# Mutational analysis of a minibinder against a DUF433 domain-containing protein

The target was a DUF433 domain-containing protein from Nitrospira sp.

Target sequence: MNAQVCSGKPCVTGTTVDVATVVGALGTGQSFQDIQEAFQLTYEQVLTALRYASYVTDHLPLRMPSR

Starting sequence of the 83-residue minibinder: SSSKKKALALAKRLKRKAKKAAKKVAKNPKASESLKDNVKLAQSLIKNLERNAEETDDEKWLIIFFNLLKAAEILIDDIIAKT

Predicted complex (target, then binder):
């Protein structure tokens, strides 16, 4: 599932929270529950951010082929 | 580079951690399909990030991949907690 776009950034579908914000918070060690409470997201919406990151990292043609 | 070494080291550790989590989930007869899907997501994300980190020398991308690997670890921790 692709994230929707808001203000030129990929956002979690049905929200104004960008995927980078969710992934960044996870990367600092915040739990799923912390993120859900902080950004008013469901568990599935947090997973959607990670699903998008998985998709993007599998489809990074510009960086990978140019080496 | 130091960043590549860090990202690859984390990826290898997380591959082992995700494999252990996957075995716990597989042994749990009450594990939901959602939990099993999350295992697949974690393993796919780690595999993709390891490949990307192996294939680039760009420090900005390597830092991004390292941070995504840390996010993948939080998902693995969540899987374990729910298993």

All structures and outcomes reported here were computed with a structural model, and none was verified by measurement.

(1) The first candidate carried E55→Q in binder helix 2 and K70→G in helix 3, and was expected to be a stronger binder than the starting design. E55 had made no lasting contact, whereas Q55 grazed target L62. K70 had rested against target G27 and hydrogen-bonded to its backbone, while glycine only brushed target L26 and G27. Binder N48 also gained a hydrogen bond to target T57. Removing the long lysine may have let the helices settle more favorably, although neither mutation was tested alone. This candidate became the parent sequence, the basis for further mutation and comparison.

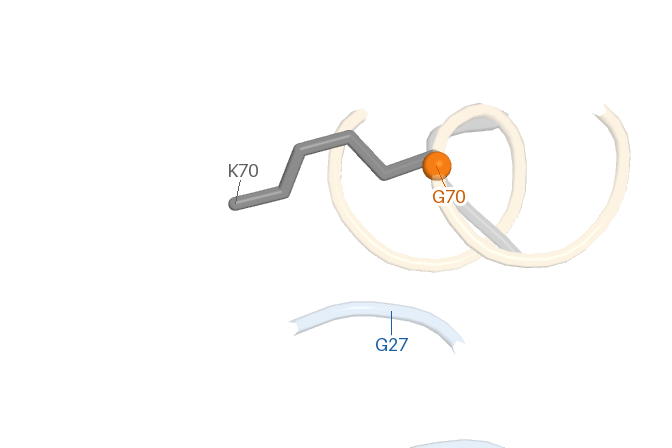
Binder mutation K70→G beside target G27, with the old side chain in gray, the new residue in orange and the target in blue. Only one of the repeated predictions is pictured each time, with dashes for its possible hydrogen bonds; the text goes by what most predictions agree on, which may be fewer bonds.

(2) With W61→I and A71→V, both in helix 3, predicted affinity fell sharply. In the parent sequence, W61 lay against target L60 and L62, and A71 against target L26. The candidate could not be placed reliably on the target, so its contacts were unknown. Isoleucine may have covered the leucines less well than the broad tryptophan ring, or valine may have crowded a site suited to alanine. Neither mutation was kept.

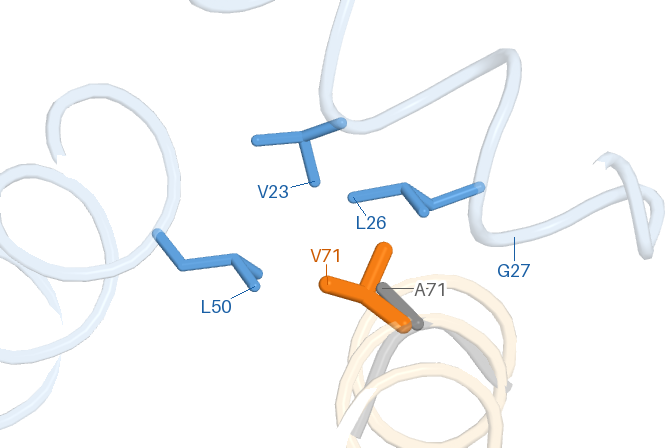
A71→V, superimposed on the parent pose, with target V23, L26, G27 and L50.

(3) The binder mutations D58→E, in a loop, and D78→I, in helix 3, were expected to reduce affinity greatly. Binder D58 had no persistent contact with the target, but D78 had packed against target F32 and Y43 and hydrogen-bonded to the tyrosine. No dependable binding geometry emerged for the candidate. Because an isoleucine side chain cannot form that bond, the change at position 78 was the likelier cause. The parent sequence was retained.

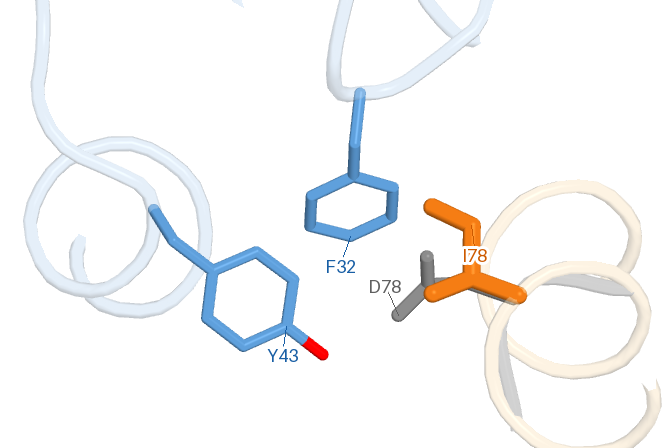
D78→I, overlaid on the parent pose, beside target F32 and Y43.

(4) Combining S34→L and N38→Q in helix 2 weakened the modelled interaction. S34 had only skimmed target E44, and leucine extended this to marginal contacts with target Y43, L47 and R51. Q38 preserved the hydrogen bond to target Y43 and the packing against L47 made by N38, and also leaned on the tyrosine. The larger side chains thus reached more of the target, and the contacts did not explain the decline. The candidate was discarded.

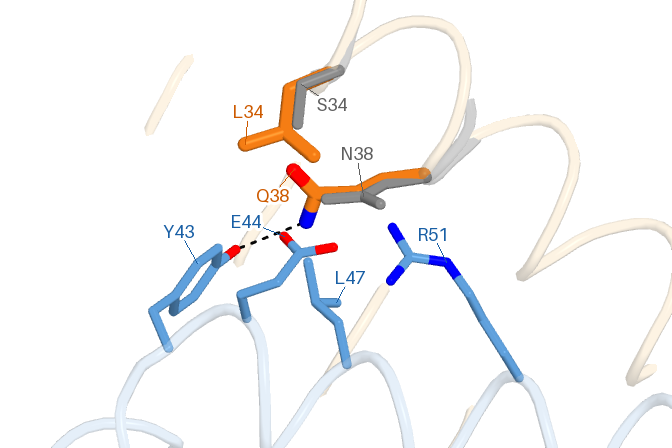
S34→L and N38→Q with target Y43, E44, L47 and R51.

(5) The single mutation L45→V in helix 2 made predicted binding much weaker. Leucine had sat against target A53 and S54, whereas valine met L50 and S54. Elsewhere, binder N38 lost its packing with target L47, binder L41 its packing with target L50, and binder S44 its hydrogen bond to target S54. New contacts from binder L75 to target L47 and from binder K82 to target Y43 did not compensate. The shorter valine probably could not reach the small target A53, shifting the surrounding interface. Leucine was kept.

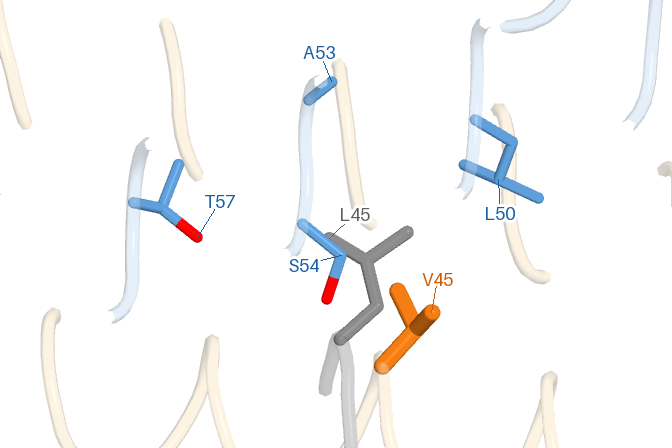
L45→V among target L50, A53, S54 and T57.

(6) A candidate with K5→E in helix 1 and D78→E in helix 3 was expected to be a far weaker binder. Position 5 had no stable target contact in either form. E78 still lay against target F32 and Y43 but lacked the hydrogen bond to Y43, and binder S44 and N48 lost their hydrogen bonds to target S54. Since glutamate keeps the charge of aspartate, its extra length may have misaligned the carboxylate, though an effect of the charge reversal at position 5 could not be excluded. Both mutations were dropped.

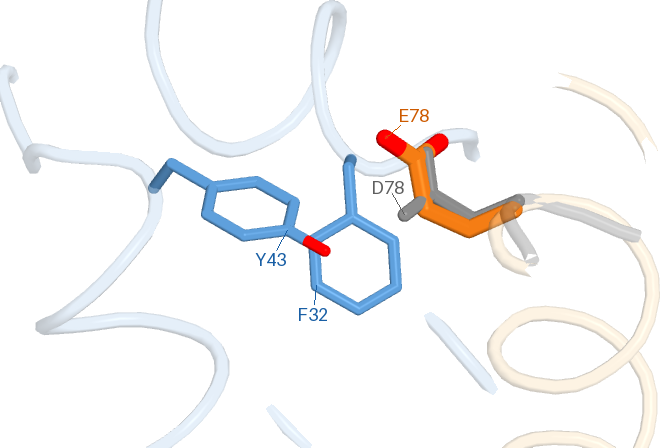
D78→E next to target F32 and Y43.

(7) Predicted affinity fell steeply with L75→Y in helix 3. Leucine had occupied a hydrophobic patch formed by target F32 and L50, and the tyrosine candidate had no well-defined placement. A bulky ring ending in a polar hydroxyl probably fitted this nonpolar site poorly. The parent sequence was unchanged.

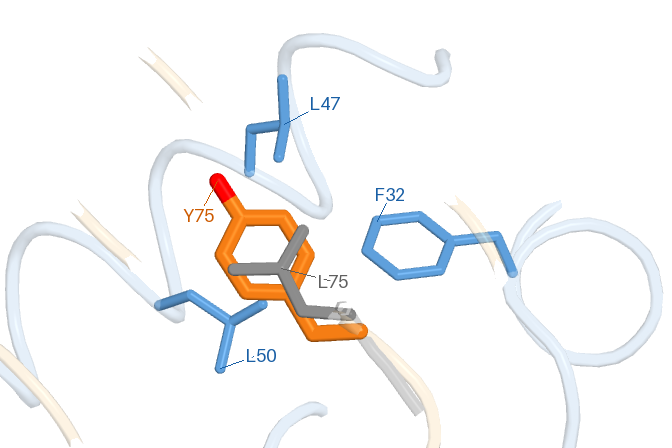
L75→Y, superimposed on the parent pose, with target F32, L47 and L50.

(8) The binder mutations A53→T in helix 2 and I63→K in helix 3 were together expected to enhance affinity. Neither position engaged the target consistently before or after the change, so the contacts offered no explanation. An indirect effect on the binder's own fold or surface was possible, but could not be assigned to either mutation. Both were carried into the new parent sequence.

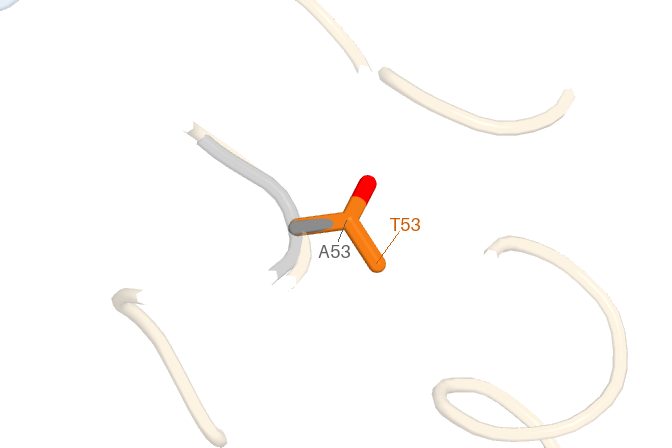
Binder mutation A53→T, with no target residue near enough to be drawn.

(9) When L68→F was paired with D78→E in helix 3, the modelled interaction became much weaker. Phenylalanine contacted target V23 as leucine had, but binder F65 lost its packing against target L60. E78 again stayed beside target F32 and Y43 without the hydrogen bond to the tyrosine. The resemblance to candidate 6 pointed to glutamate as a liability, although the larger ring at position 68 may also have contributed. The pair was rejected.

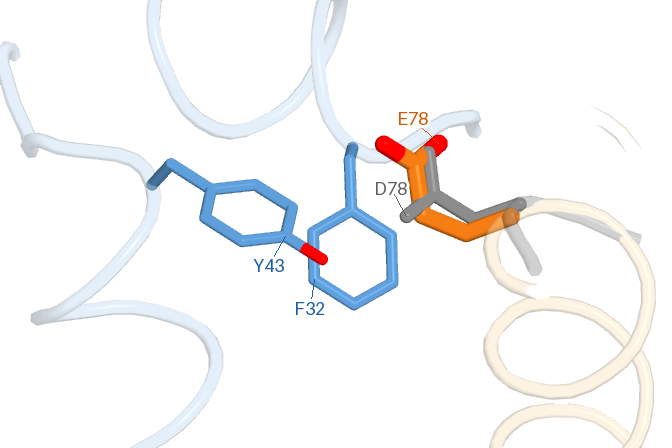
D78→E in candidate 9, with target F32 and Y43.

(10) Predicted binding was weaker with N38→Q in helix 2 and N67→H in helix 3. Q38 retained the contacts of asparagine with target Y43 and L47 and added packing against Y43, to which binder K82 gained a hydrogen bond. N67 had fitted against target G27, which histidine only grazed. That looser fit might account for the decline, but so might glutamine at position 38, which was shared with candidate 4. Neither mutation was adopted.

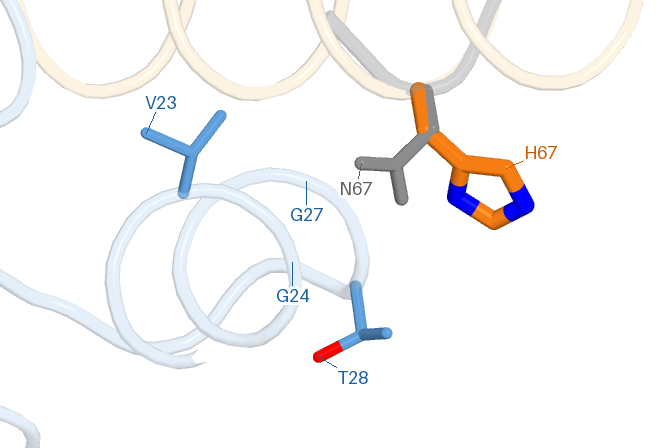
N67→H facing target V23, G24, G27 and T28.

(11) K82→R, near the end of helix 3, left predicted affinity essentially unchanged. Both side chains lay against target Y43, and arginine added a hydrogen bond to it. Either long, positively charged residue appeared to suit the site, perhaps because a bond at the edge of an interface gains little over bonding to water. The parent sequence kept lysine.

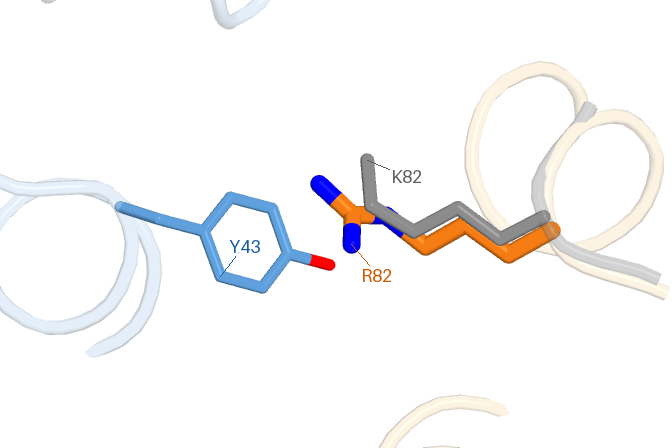
K82→R alongside target Y43.

(12) L45→S in helix 2 was expected to reduce affinity severely. Leucine had covered target A53 and S54, and with serine no reliable complex was obtained. Together with the valine result, this suggested that these small target residues needed a binder side chain with enough reach and nonpolar surface to fill the space above them. The mutation was discarded.

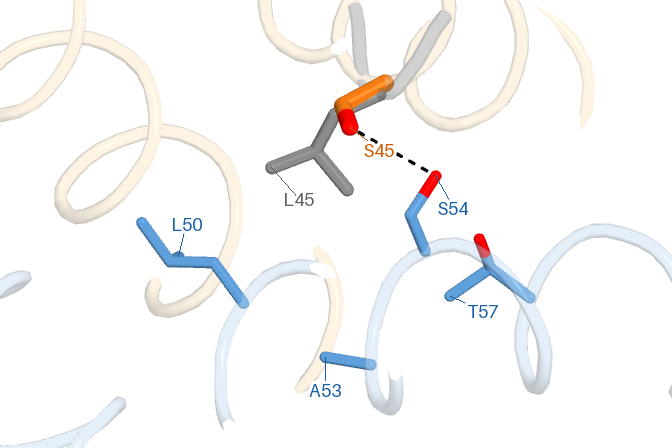
L45→S with target L50, A53, S54 and T57.

(13) Introducing L45→K in helix 2 and L68→R in helix 3 caused a large fall in predicted affinity. L45 had contacted target A53 and S54, and L68 had contacted target V23. The position of the candidate was too uncertain for new contacts to be assigned. Burying a charge against either largely nonpolar site would probably be costly, although the two effects were not separated. Both leucines stayed in the parent sequence.

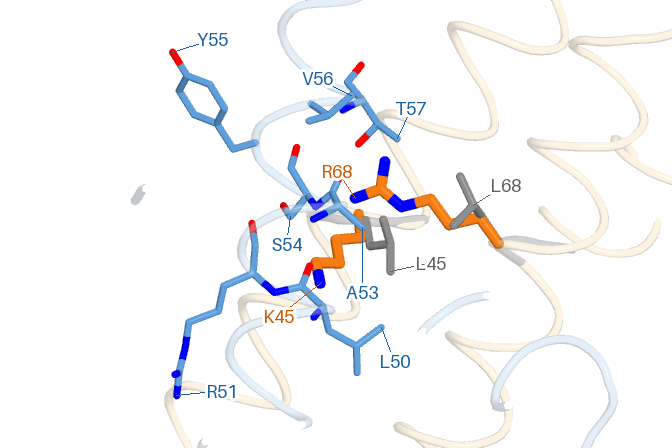
L45→K and L68→R, overlaid on the parent pose, with target residues including L50, A53, S54 and T57.

(14) The candidate bearing L49→I in helix 2 and N67→A in helix 3 was expected to be a much weaker binder. The light contact of L49 with target T57 disappeared, and binder N48 lost its hydrogen bond to the same threonine. Alanine only brushed target G27, against which N67 had packed. As in candidate 10, replacing N67 coincided with a looser fit at this glycine, but the disturbance around target T57 was also a plausible cause. The candidate was set aside.

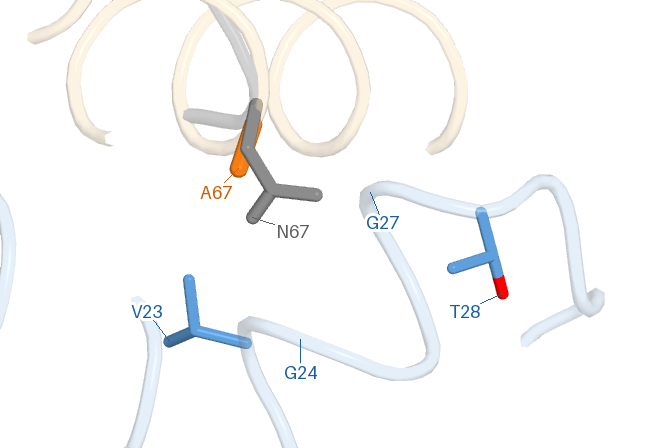
N67→A opposite target V23, G24, G27 and T28.

(15) With N52→F in helix 2, the modelled interaction weakened greatly. Asparagine had hydrogen-bonded to the backbone of target T57 and rested against L60, whereas phenylalanine simply packed against target T57 and L62. Binder R51 also lost its bond to the T57 backbone. Binder N48 lost its bond to the backbone of target S54 and exchanged packing for a hydrogen bond at target D58. The ring apparently disrupted a polar network that hydrophobic contact could not replace, and N52 was retained.

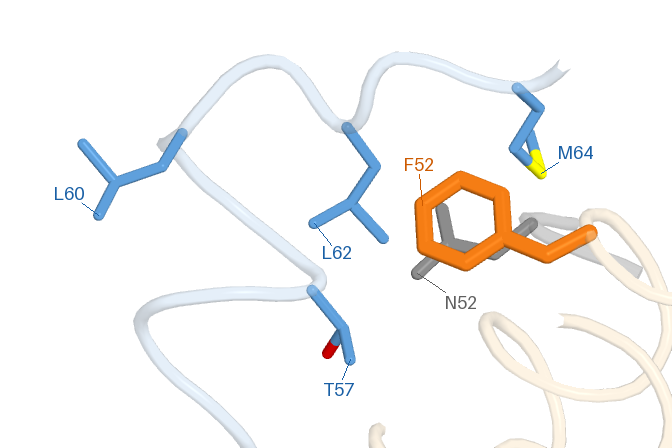
N52→F near target T57, L60, L62 and M64.

(16) Predicted affinity fell when I64→F and I74→E were combined in helix 3. F64 reached target G27 from a position previously without regular contact. I74 had packed against target L26, G29 and F32, while glutamate lay against S31 and F32 and hydrogen-bonded to the F32 backbone. Binder N67 gained contacts with target G27 and T28, binder N38 left target Y43 and L47 for target R51, and binder N48 lost its bond to target T57. The new contacts seemingly did not offset these losses and the reduced hydrophobic cover of target L26. The parent sequence stood.

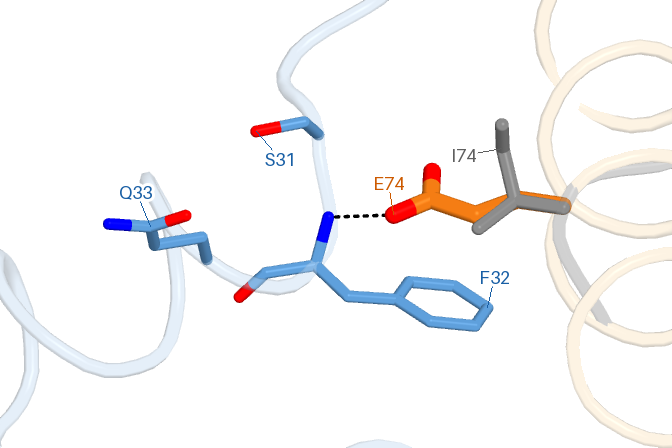
I74→E with target S31, F32 and Q33, the parent binder superimposed on the candidate's pose.

(17) D78→T alone, in helix 3, made predicted binding far weaker. Aspartate had packed against target F32 and Y43 and hydrogen-bonded to the latter, whereas the threonine candidate yielded no trustworthy arrangement. This isolated the importance of position 78. Considered with the isoleucine and glutamate candidates, it suggested that the site needed a carboxylate at the specific reach of aspartate, which was kept.

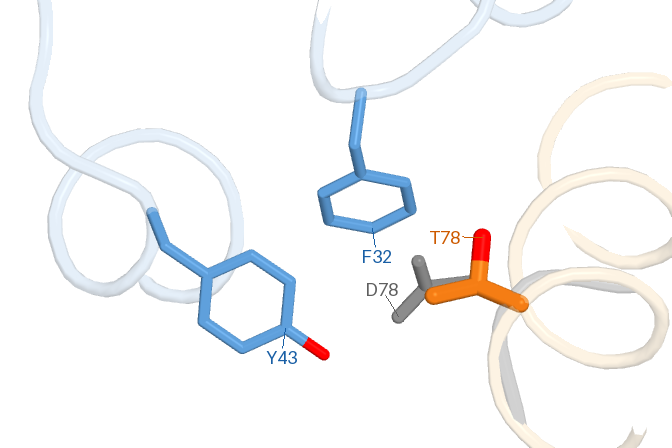
D78→T, overlaid on the parent pose, with target F32 and Y43.

(18) Predicted affinity rose with L68→I in helix 3. Both isomers packed against target V23, so the contacts alone did not account for the gain. Isoleucine branches closer to the backbone and may have fitted the surface more snugly, without the bulk of phenylalanine or the charge of arginine. The mutation was accepted.

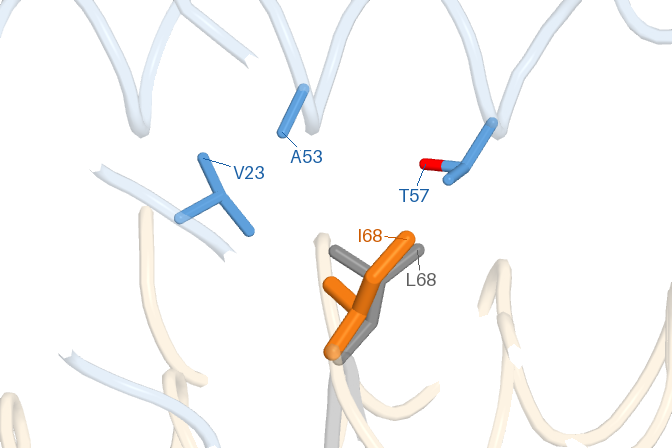
L68→I with target V23, A53 and T57.

Candidate 18 was the best design overall, carrying A53→T, E55→Q, I63→K, L68→I and K70→G. It was expected to be a much stronger binder than the starting design, and its interface was modelled with confidence.

Final sequence: SSSKKKALALAKRLKRKAKKAAKKVAKNPKASESLKDNVKLAQSLIKNLERNTEQTDDEKWLKIFFNILGAAEILIDDIIAKT

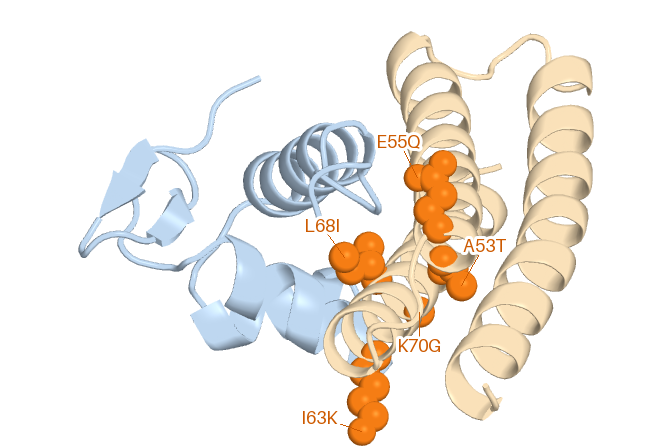
The final complex, with the target in pale blue, the binder in pale orange and the side chains that differ from the start as orange spheres.

Overall, the predictions favored a hydrophobic center on binder helices 2 and 3, flanked by precisely placed polar groups. In the center, binder L45 covered target A53 and S54, and binder L75 met target F32 and L50; neither tolerated the replacements tried. Isoleucine was preferred at position 68, against target V23. Binder L41, A71 and I74 completed this surface, and the aromatic W61 and F65 covered target L60, although none of these was tested alone.

On one flank, the predictions favored aspartate at binder position 78, hydrogen-bonded to target Y43, with N38 nearby and either lysine or arginine at 82. On the other, they favored asparagine at 52, which joined binder N48 and R51 in bonding to the target backbone at S54 and T57, while binder R51 formed a salt bridge with target D58. Near target G27, the best design had N67 and G70, both supported only by paired mutations. The changes to avoid were shortening L45, enlarging L75, introducing charge into the hydrophobic center, and replacing N52 or D78 with side chains unable to preserve their hydrogen bonds.